The target is the small ribosomal subunit protein eS24 from a Candidatus Woesearchaeota archaeon. Its site combines strands rich in basic residues, a hydrophobic loop and a nearby helix, and the binder is an antibody Fv. All structures and effects on binding are computed, and none has been tested experimentally.

Target sequence: MEIGKLKEIEMPLLARKRIKFDLEHPGSSTPSKQALKEEIAKKYGTKPELVAIRHIYTRFGLQKAKVIANIYEDEKTLKYLEPPKGKKSEPKKAAK

Starting Fv: VH: QVQLVQSGAEVKKPGASVKVSCKASGYTFTGLTIHWVRQAPGQRLEWMGWISAYLGRTKYSQKFQGRVTITRDTSASTAYMELSSLRSEDTAVYYCAGMDENSDLIEALEYWGQGTLVTVSS VL: DIQMTQSPSTLSASVGDRVTITCRASQSIYDSLAWYQQKPGKAPKLLIYDADNLMSGVPSRFSGSGSGTEFTLTISSLQPDDFATYYCQQLISFPYTFGQGTKVEIK

Computed backbone of the complex, before any changes:
Amino acid sequence: MEIGKLKEIEMPLLARKRIKFDLEHPGSSTPSKQALKEEIAKKYGTKPELVAIRHIYTRFGLQKAKVIANIYEDEKTLKYLEPPKGKKSEPKKAAK
Amino acid sequence: QVQLVQSGAEVKKPGASVKVSCKASGYTFTGLTIHWVRQAPGQRLEWMGWISAYLGRTKYSQKFQGRVTITRDTSASTAYMELSSLRSEDTAVYYCAGMDENSDLIEALEYWGQGTLVTVSS
Amino acid sequence: DIQMTQSPSTLSASVGDRVTITCRASQSIYDSLAWYQQKPGKAPKLLIYDADNLMSGVPSRFSGSGSGTEFTLTISSLQPDDFATYYCQQLISFPYTFGQGTKVEIK
Repeated sequence: MEIGKLKEIEMPLLARKRIKFDLEHPGSSTPSKQALKEEIAKKYGTKPELVAIRHIYTRFGLQKAKVIANIYEDEKTLKYLEPPKGKKSEPKKAAK
Repeated sequence: QVQLVQSGAEVKKPGASVKVSCKASGYTFTGLTIHWVRQAPGQRLEWMGWISAYLGRTKYSQKFQGRVTITRDTSASTAYMELSSLRSEDTAVYYCAGMDENSDLIEALEYWGQGTLVTVSS
Repeated sequence: DIQMTQSPSTLSASVGDRVTITCRASQSIYDSLAWYQQKPGKAPKLLIYDADNLMSGVPSRFSGSGSGTEFTLTISSLQPDDFATYYCQQLISFPYTFGQGTKVEIK
């Protein structure tokens, strides 16, 4: 797989970096989230556990995808800011 | 649905300070980044600074460095902006605006408070 | 600081007109550009993020385009509800500056 059009956004207020890139995978299926985490972790000298894949946008009929990922400074912040897919906002705790 | 509700209008004398509150509801407050943006009468929107609700980290526009302090109280789901050493040119509507850093990928100011008019007059 | 320059500052148009508003950045901001609509006495409303992504609930007559330093907001057929002031904002680096605004008025 090949990574192109890499955009990096530093998010120091959230202890993370966001990356956006194009992914080309001629002759193969779209890579798994785990495979992407491992490749990104290798590229940035970090652990797969500190990488969160936010979206993989596949294009109709193309062996191309757009990937958005976050690379965190620590796992606690990642787990807080990256809830499981479909998790809704929790109600504010009652202040009574 | 995130809702941001701001404190009411204020009238201040030059040299005073003002503290505007921004209470969030309908979403987990600590998943937000809160920005402060002001608009003087007939003027453009002016970005002042921001805070991450979870980490409490801040950044300020250089124009306001030394006069602005942005804080939050996570137990009250509220962000605050305090502007000191007020001058007549600080007369403006002050907005808080929120970016959801947790559940979506919208990298823009999606949620806005109703605005707080601060009038600085002798 | 990245300067954002909008043109025109004021635009007179009739219902049904195609309207184009331009925003130029003093340096590349990639696609990190948002468009807002503001009516008198109201907070801004987000229309478009990342240059060309339309917010849910915003009419499809609104569209955005551009990257780098040149961006456009287009209203394909102006409606009465669209008379407002429009602002662009860059979100690549702080301070996250706004354009000066474009007021769209009824002709």

Numbering is sequential along each chain. Binder residues are marked heavy or light, and all others belong to the target. The starting Fv is the first lead.

In heavy Thr28→Ser/Ser52→Asp/Ser103→Asp with light Tyr30→Ile, the original heavy residues respectively graze Tyr80, hydrogen-bond to the Leu13 backbone and graze Arg54, while light Tyr30 rests on Lys7. The variant is predicted to impair binding greatly. The Fv shifts, and heavy Asp103 hydrogen-bonds to Tyr57, but heavy Asp52 makes no lasting contact. A charge may be poorly tolerated beside the hydrophobic Leu13 loop at this position.

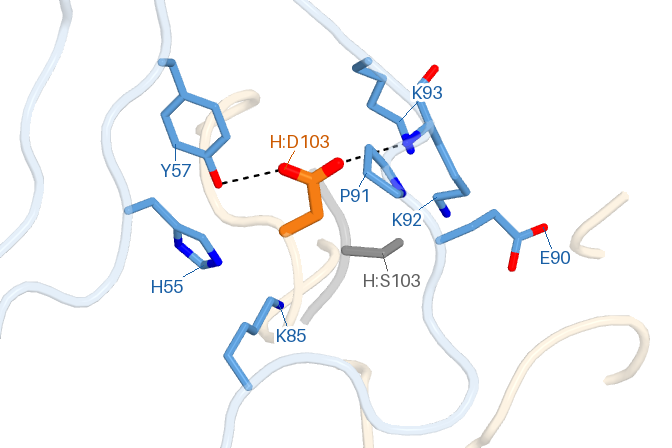
Heavy Ser103→Asp near target His55 and Tyr57, with the old binder laid onto the new pose (old side chain gray, new orange, target blue). These views use one predicted model apiece and draw its polar contacts as dashes; the text goes by what most predictions agree on, which may be fewer bonds.

Light Tyr30→Trp/Ser32→Trp replaces two partners of Lys7, one packing and one hydrogen-bonding. In silico, affinity declines sharply relative to the current lead. The tryptophans cover Leu6 through Ile9, but the serine's hydrogen bond is gone, suggesting that bulk is a poor substitute for a polar partner of Lys7.

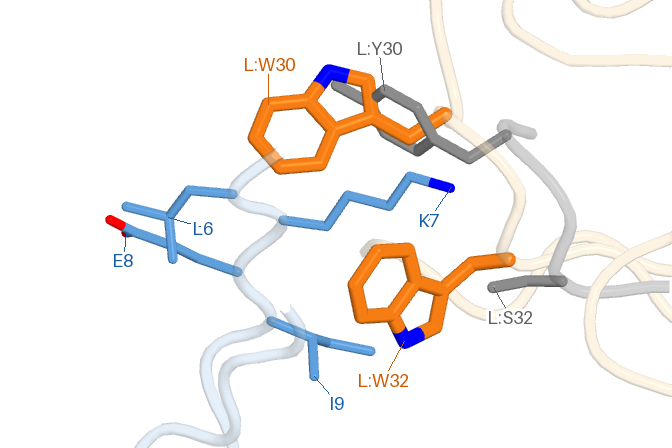
Light Tyr30→Trp/Ser32→Trp with target Leu6, Lys7, Glu8 and Ile9.

Heavy Gly26→Ser/Thr33→Asn/Arg57→Lys/Asn102→His alters a noncontacting glycine, a threonine brushing Leu14, an arginine bonded to the Pro12 backbone and an asparagine touching Arg54 and Leu81. Predicted affinity goes down steeply. The complex cannot be modeled reliably, so the cause remains unassigned.

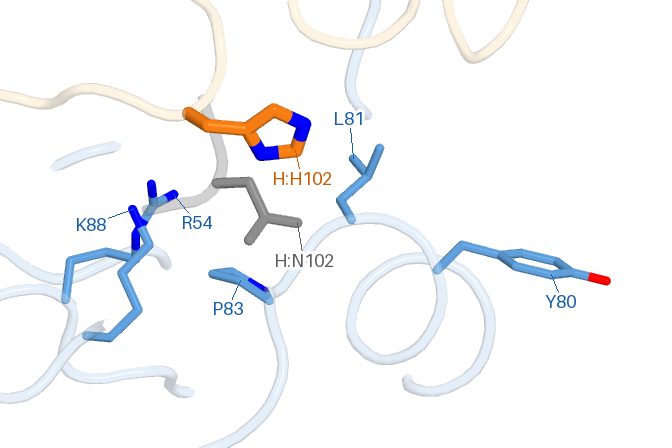
Heavy Asn102→His with target Arg54, Tyr80 and Leu81.

In heavy Leu55→Ile/Lys59→Leu/Asn102→Arg/Ser103→Leu, the first two positions originally lie against the Leu13–Ala15 loop and the other two beside Arg54. Set against the current lead, modeled affinity comes out ahead, and all four mutations are carried forward. Heavy Ile55 and Leu59 pack on Leu14 and Leu13, respectively. Heavy Arg102 keeps the asparagine's contacts and adds a hydrogen bond to the Tyr80 backbone, while heavy Leu103 meets Pro83 and bonds to Arg54 through its main chain. Longer reach and more nonpolar contact plausibly help, although no mutation is tested alone.

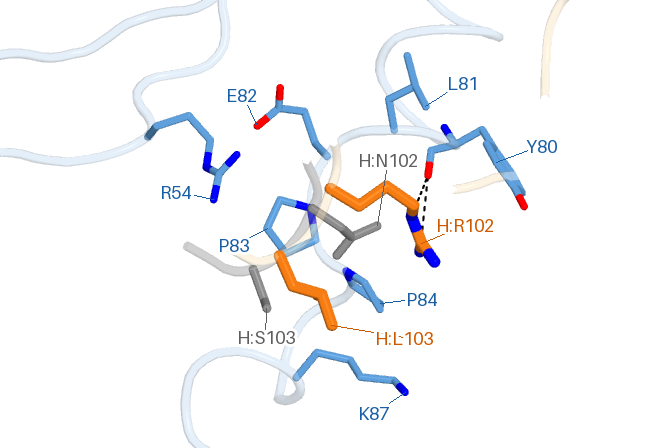
Heavy Asn102→Arg/Ser103→Leu with target Arg54, Tyr80, Leu81 and Pro83.

Heavy Ser52→Asp/Arg57→Gly/Glu101→Leu/Glu107→Ser changes two backbone-binding residues at the Leu13 loop, of which the arginine now also pairs with Glu73, and two glutamates that pair with Arg16, Arg18 and Lys20. The mutations render the modeled binder far less sticky. No dependable binding orientation emerges, and removing so many charged partners is a likely cause.

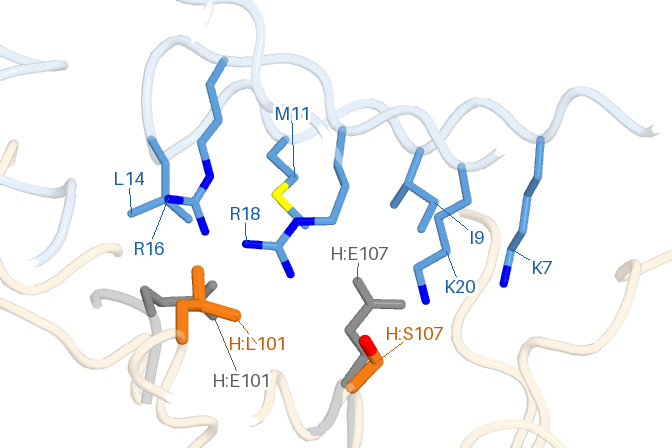
Heavy Glu101→Leu/Glu107→Ser laid onto the earlier pose, with target Arg16, Arg18 and Lys20.

Heavy Thr30→Lys/Trp50→Asp replaces a threonine that packs and hydrogen-bonds with Tyr80 and a tryptophan lying on Leu13. The pair is predicted to improve binding and joins the current lead. Both new residues touch the same partners, but the Tyr80 hydrogen bond disappears, as does packing of heavy Thr33 on Leu14. These contacts do not explain the gain.

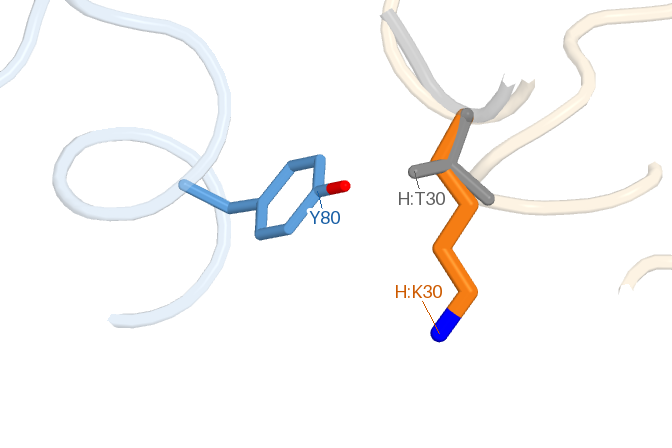
Heavy Thr30→Lys with target Tyr80.

In heavy Arg57→Gly/Thr58→Val/Arg102→Lys with light Asp50→Ala, the original heavy residues respectively engage Pro12, Leu13 and Glu73, skim Leu13, and contact Arg54, Tyr80 and Leu81. Light Asp50 pairs with Lys20. Computed affinity falls far below that of the current lead. Heavy Lys102 preserves the arginine's contacts, but the Fv moves and light Ser32 releases Lys7. The lost salt bridges to Glu73 and Lys20 are the more likely cause.

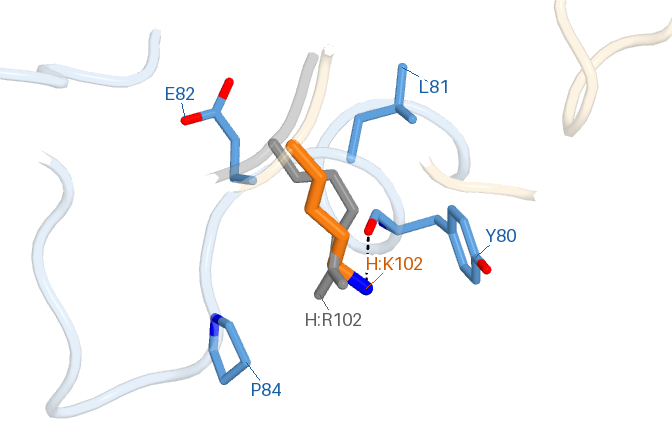
Heavy Arg102→Lys with target Tyr80 and Leu81.

Heavy Lys30→Leu/Ile55→Gln/Arg57→His with light Tyr49→Asp alters heavy contacts to Tyr80, Leu14 and Pro12/Leu13/Glu73, respectively, plus a noncontacting light framework residue. Predicted affinity goes down. Heavy Gln55 and His57 hydrogen-bond to the loop backbone, and light Asp49 pairs with Lys92. These additions apparently fail to offset losing the arginine's bonds and the packing of heavy Tyr54 on Thr77.

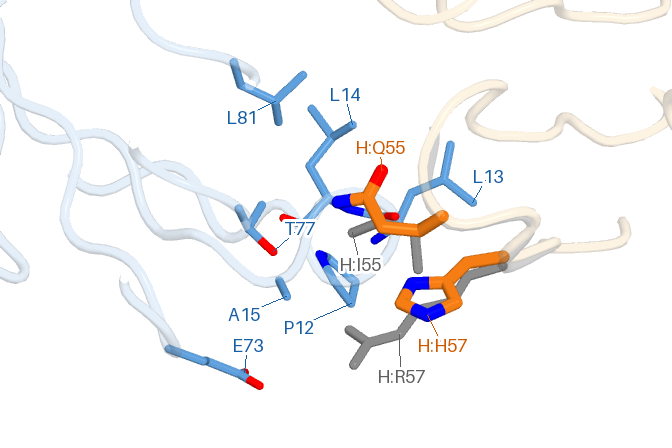
Heavy Ile55→Gln/Arg57→His with target Pro12, Leu13, Leu14 and Glu73.

Heavy Asp50→Glu/Ile51→Leu/Tyr54→Phe/Glu101→Ile changes two residues at Leu13, a tyrosine on Thr77 and Tyr80, and the glutamate that binds Arg16. Modeled affinity comes out far behind the current lead. Heavy Phe54 loses Thr77, and heavy Ile101 packs on Leu14 and Leu81 while abandoning Arg16. Despite its hydrophobic neighbors, heavy position 101 seems to need its charge.

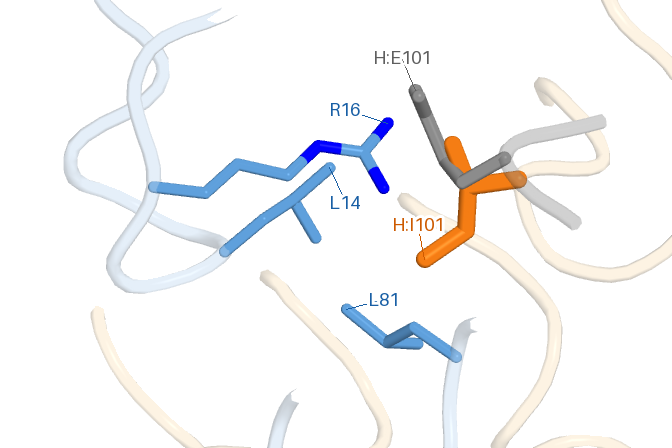
Heavy Glu101→Ile with target Leu14, Arg16 and Leu81.

Heavy Leu105→Tyr with light Asp31→Glu enlarges a residue resting on Arg54 and Ile68 and lengthens an acidic partner of Lys7. The modeled binder becomes less sticky. Light Glu31 retains its salt bridge, but heavy Tyr105 lies against Ser89–Pro91, and the displaced Fv loses the bonds from light Ser32 to Lys7 and light Asp50 to Lys20. The ring may fit the leucine's place poorly.

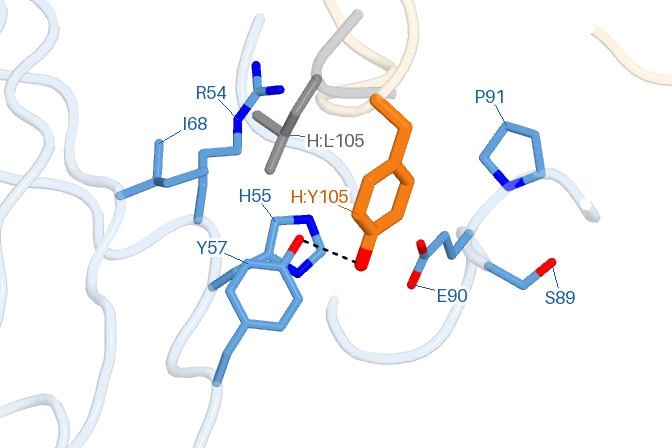
Heavy Leu105→Tyr with target Arg54, Ile68, Ser89, Glu90 and Pro91.

In heavy Ser52→Asp/Tyr54→Phe/Leu103→Asp with light Met55→Gln, the original heavy residues contact Leu13, the Thr77/Tyr80 helix and, in the current lead, Ser89. Light Met55 has no regular partner. The variant is predicted to impair binding severely. Its placement on the target is uncertain, but the result is consistent with both earlier variants containing heavy Asp52.

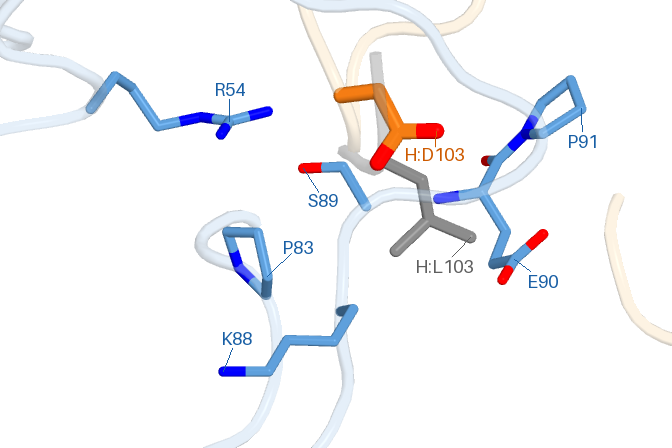
Heavy Leu103→Asp laid onto the earlier pose, with target Arg54, Pro83 and Ser89.

Heavy Ile55→Val/Glu101→Ile/Arg102→Lys with light Ser32→Trp alters heavy contacts to Leu14, Arg16 and Arg54/Tyr80/Leu81, respectively, and the light hydrogen bond to Lys7. In silico, affinity declines sharply. Heavy Ile101 again gives up Arg16, heavy Lys102 keeps only the Tyr80 bond, and light Trp32 spreads over Lys7, Ile9, Arg18 and Lys20. Covering basic residues probably cannot replace bonding to them.

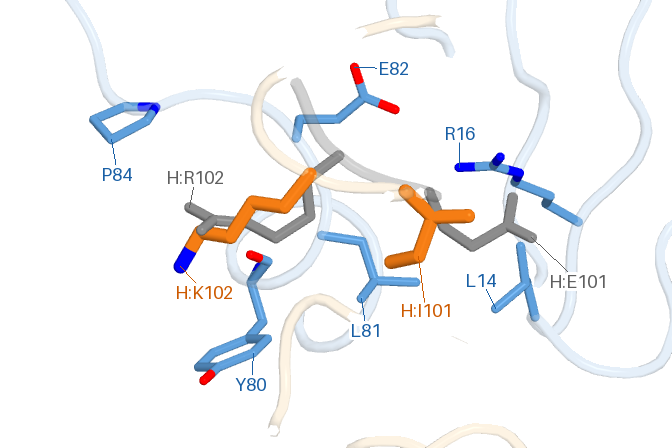
Heavy Glu101→Ile/Arg102→Lys with target Leu14, Arg16, Tyr80 and Leu81.

Heavy Asp50→Trp/Glu107→Ser restores the starting residue beside Leu13 and replaces the glutamate that bridges Arg18 and Lys20. Predicted affinity drops steeply. Heavy Trp50 packs on Leu13, whereas heavy Ser107 only grazes Arg18. Losing both salt bridges is a likely cause, though the reversion may contribute.

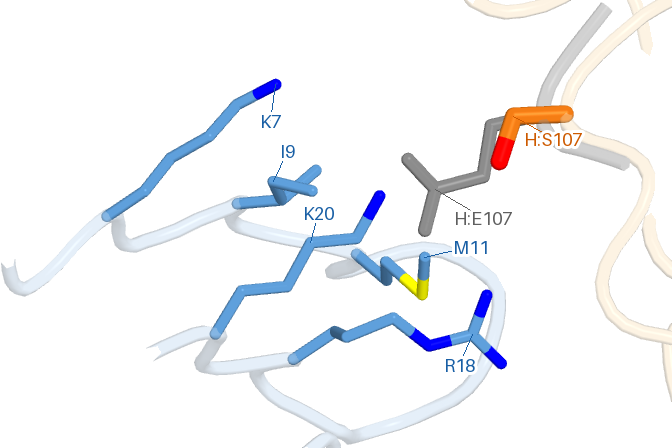
Heavy Glu107→Ser with target Arg18 and Lys20.

Heavy Tyr54→Phe/Asp104→Leu changes the ring on Thr77 and Tyr80 and an aspartate in slight contact with Arg54 and Glu90. Against the current lead, computed affinity comes out far behind. Heavy Phe54 keeps both partners and adds Lys76, while heavy Leu104 makes no persistent contact. So large a loss is not evident from these contacts.

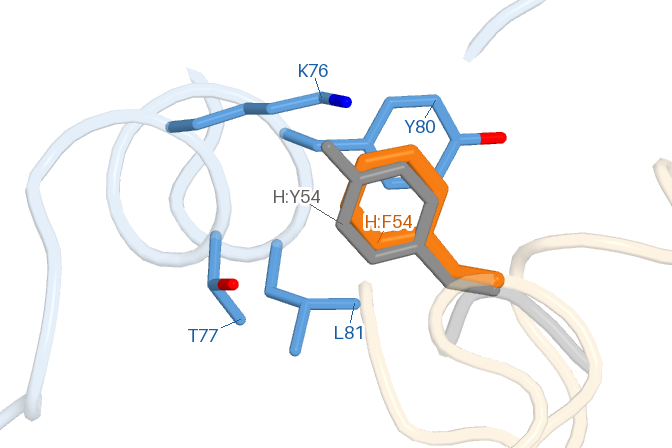
Heavy Tyr54→Phe with target Lys76, Thr77 and Tyr80.

Heavy Tyr54→Thr/Tyr111→Phe with light Tyr49→Val/Asp50→Glu replaces the same ring, two noncontacting tyrosines and the light chain's partner for Lys20. The modeled binder becomes much less sticky. Light Glu50 pairs with both Lys7 and Lys20, but heavy Thr54 moves to Leu81, and the repositioned Fv loses the bonds from heavy Ser52 to Leu13 and heavy Arg57 to Glu73. Threonine may be too small to span the helix face.

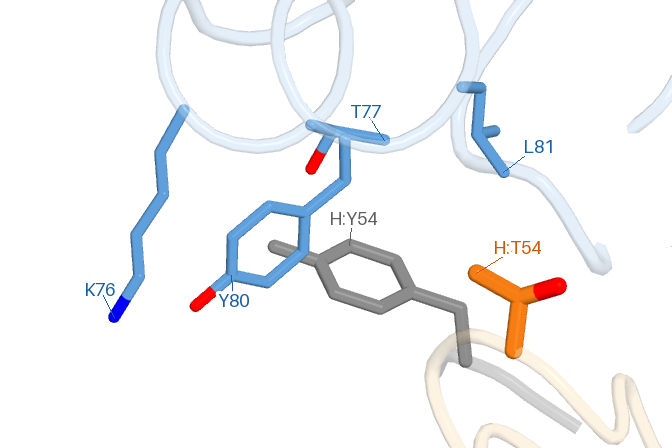
Heavy Tyr54→Thr with target Thr77, Tyr80 and Leu81.

In heavy Tyr54→Phe/Asp104→Ser/Leu105→Tyr with light Asp31→Asn, the original heavy residues touch Thr77/Tyr80, Arg54/Glu90 (lightly) and Arg54/Ile68, while light Asp31 pairs with Lys7. The variant is predicted to impair binding. Heavy Tyr105 bonds to the Arg54 backbone but leaves Ile68, light Asn31 reduces a salt bridge to a hydrogen bond, and heavy Glu101 loses its main-chain bond to Arg16. These losses may outweigh the new contacts.

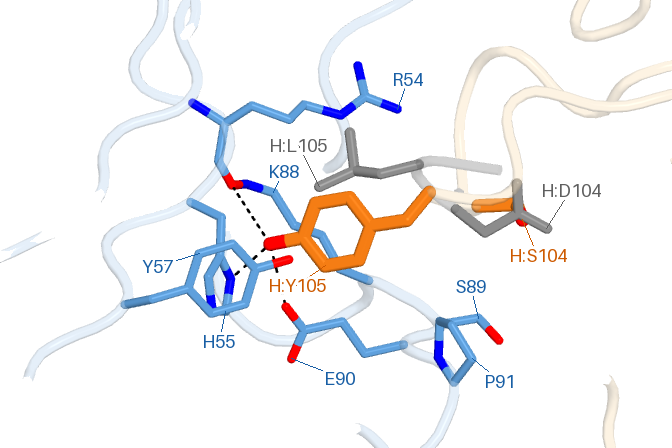
Heavy Asp104→Ser/Leu105→Tyr with target Arg54, His55, Ser89 and Glu90.

Heavy Tyr54→Phe/Arg102→Phe/Leu105→Ile/Glu107→Ser alters two residues on the Tyr80 helix, the leucine on Arg54 and Ile68, and the partner of Arg18 and Lys20. Computed affinity declines greatly relative to the current lead. The model cannot place this Fv with confidence, and as in the other heavy Ser107 variants, the missing charge may be responsible.

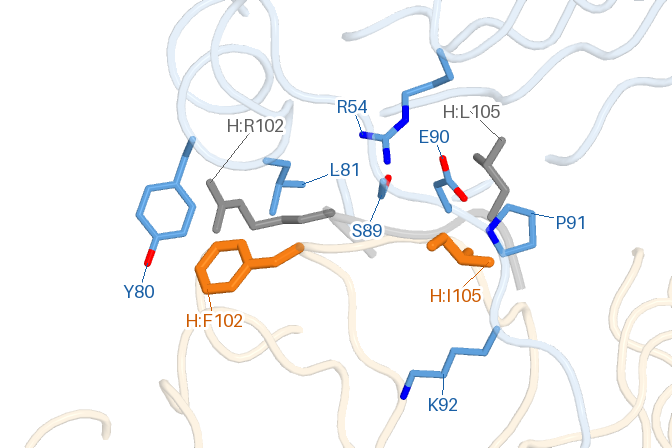
Heavy Arg102→Phe/Leu105→Ile with target Arg54, Tyr80 and Leu81.

The best design overall carries heavy Thr30→Lys/Trp50→Asp/Leu55→Ile/Lys59→Leu/Asn102→Arg/Ser103→Leu and an unchanged light chain. It is predicted to bind better than the starting Fv, with moderate confidence in the modeled interface.

Final Fv: VH: QVQLVQSGAEVKKPGASVKVSCKASGYTFKGLTIHWVRQAPGQRLEWMGDISAYIGRTLYSQKFQGRVTITRDTSASTAYMELSSLRSEDTAVYYCAGMDERLDLIEALEYWGQGTLVTVSS VL: DIQMTQSPSTLSASVGDRVTITCRASQSIYDSLAWYQQKPGKAPKLLIYDADNLMSGVPSRFSGSGSGTEFTLTISSLQPDDFATYYCQQLISFPYTFGQGTKVEIK

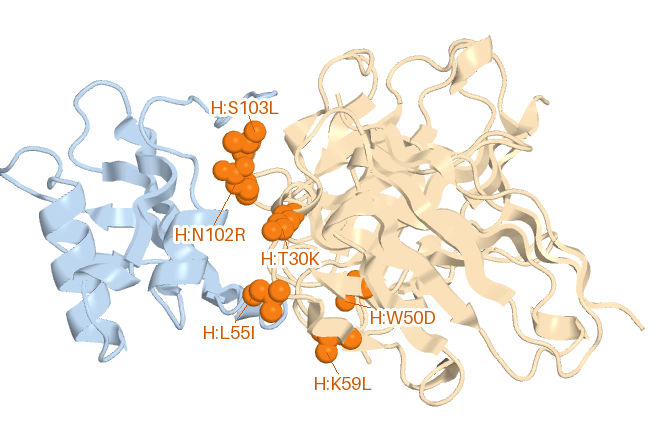
The final complex, with the target pale blue, the binder pale orange and mutated side chains as orange spheres.

The predictions favor acidic partners for the target's basic strands: heavy Glu101 for Arg16, heavy Glu107 for Arg18 and Lys20, light Asp50 for Lys20, and light Asp31, supported by the small polar light Ser32, for Lys7. At the Leu13 loop they favor aliphatic packing from heavy Ile55 and Leu59, with backbone hydrogen bonds from the small, neutral heavy Ser52 and from heavy Arg57, which also reaches Glu73. Heavy Tyr54 and Arg102 hold the Tyr80 helix, and heavy Leu105 covers Arg54 and Ile68.

Because the mutations come in groups, these preferences are inferences. The models argue against removing the interface acids, placing aspartate at heavy 52 or 103, replacing heavy Tyr54 or Arg57, and introducing large rings at light 32 or heavy 105. Added packing does not appear to compensate for lost salt bridges on this target.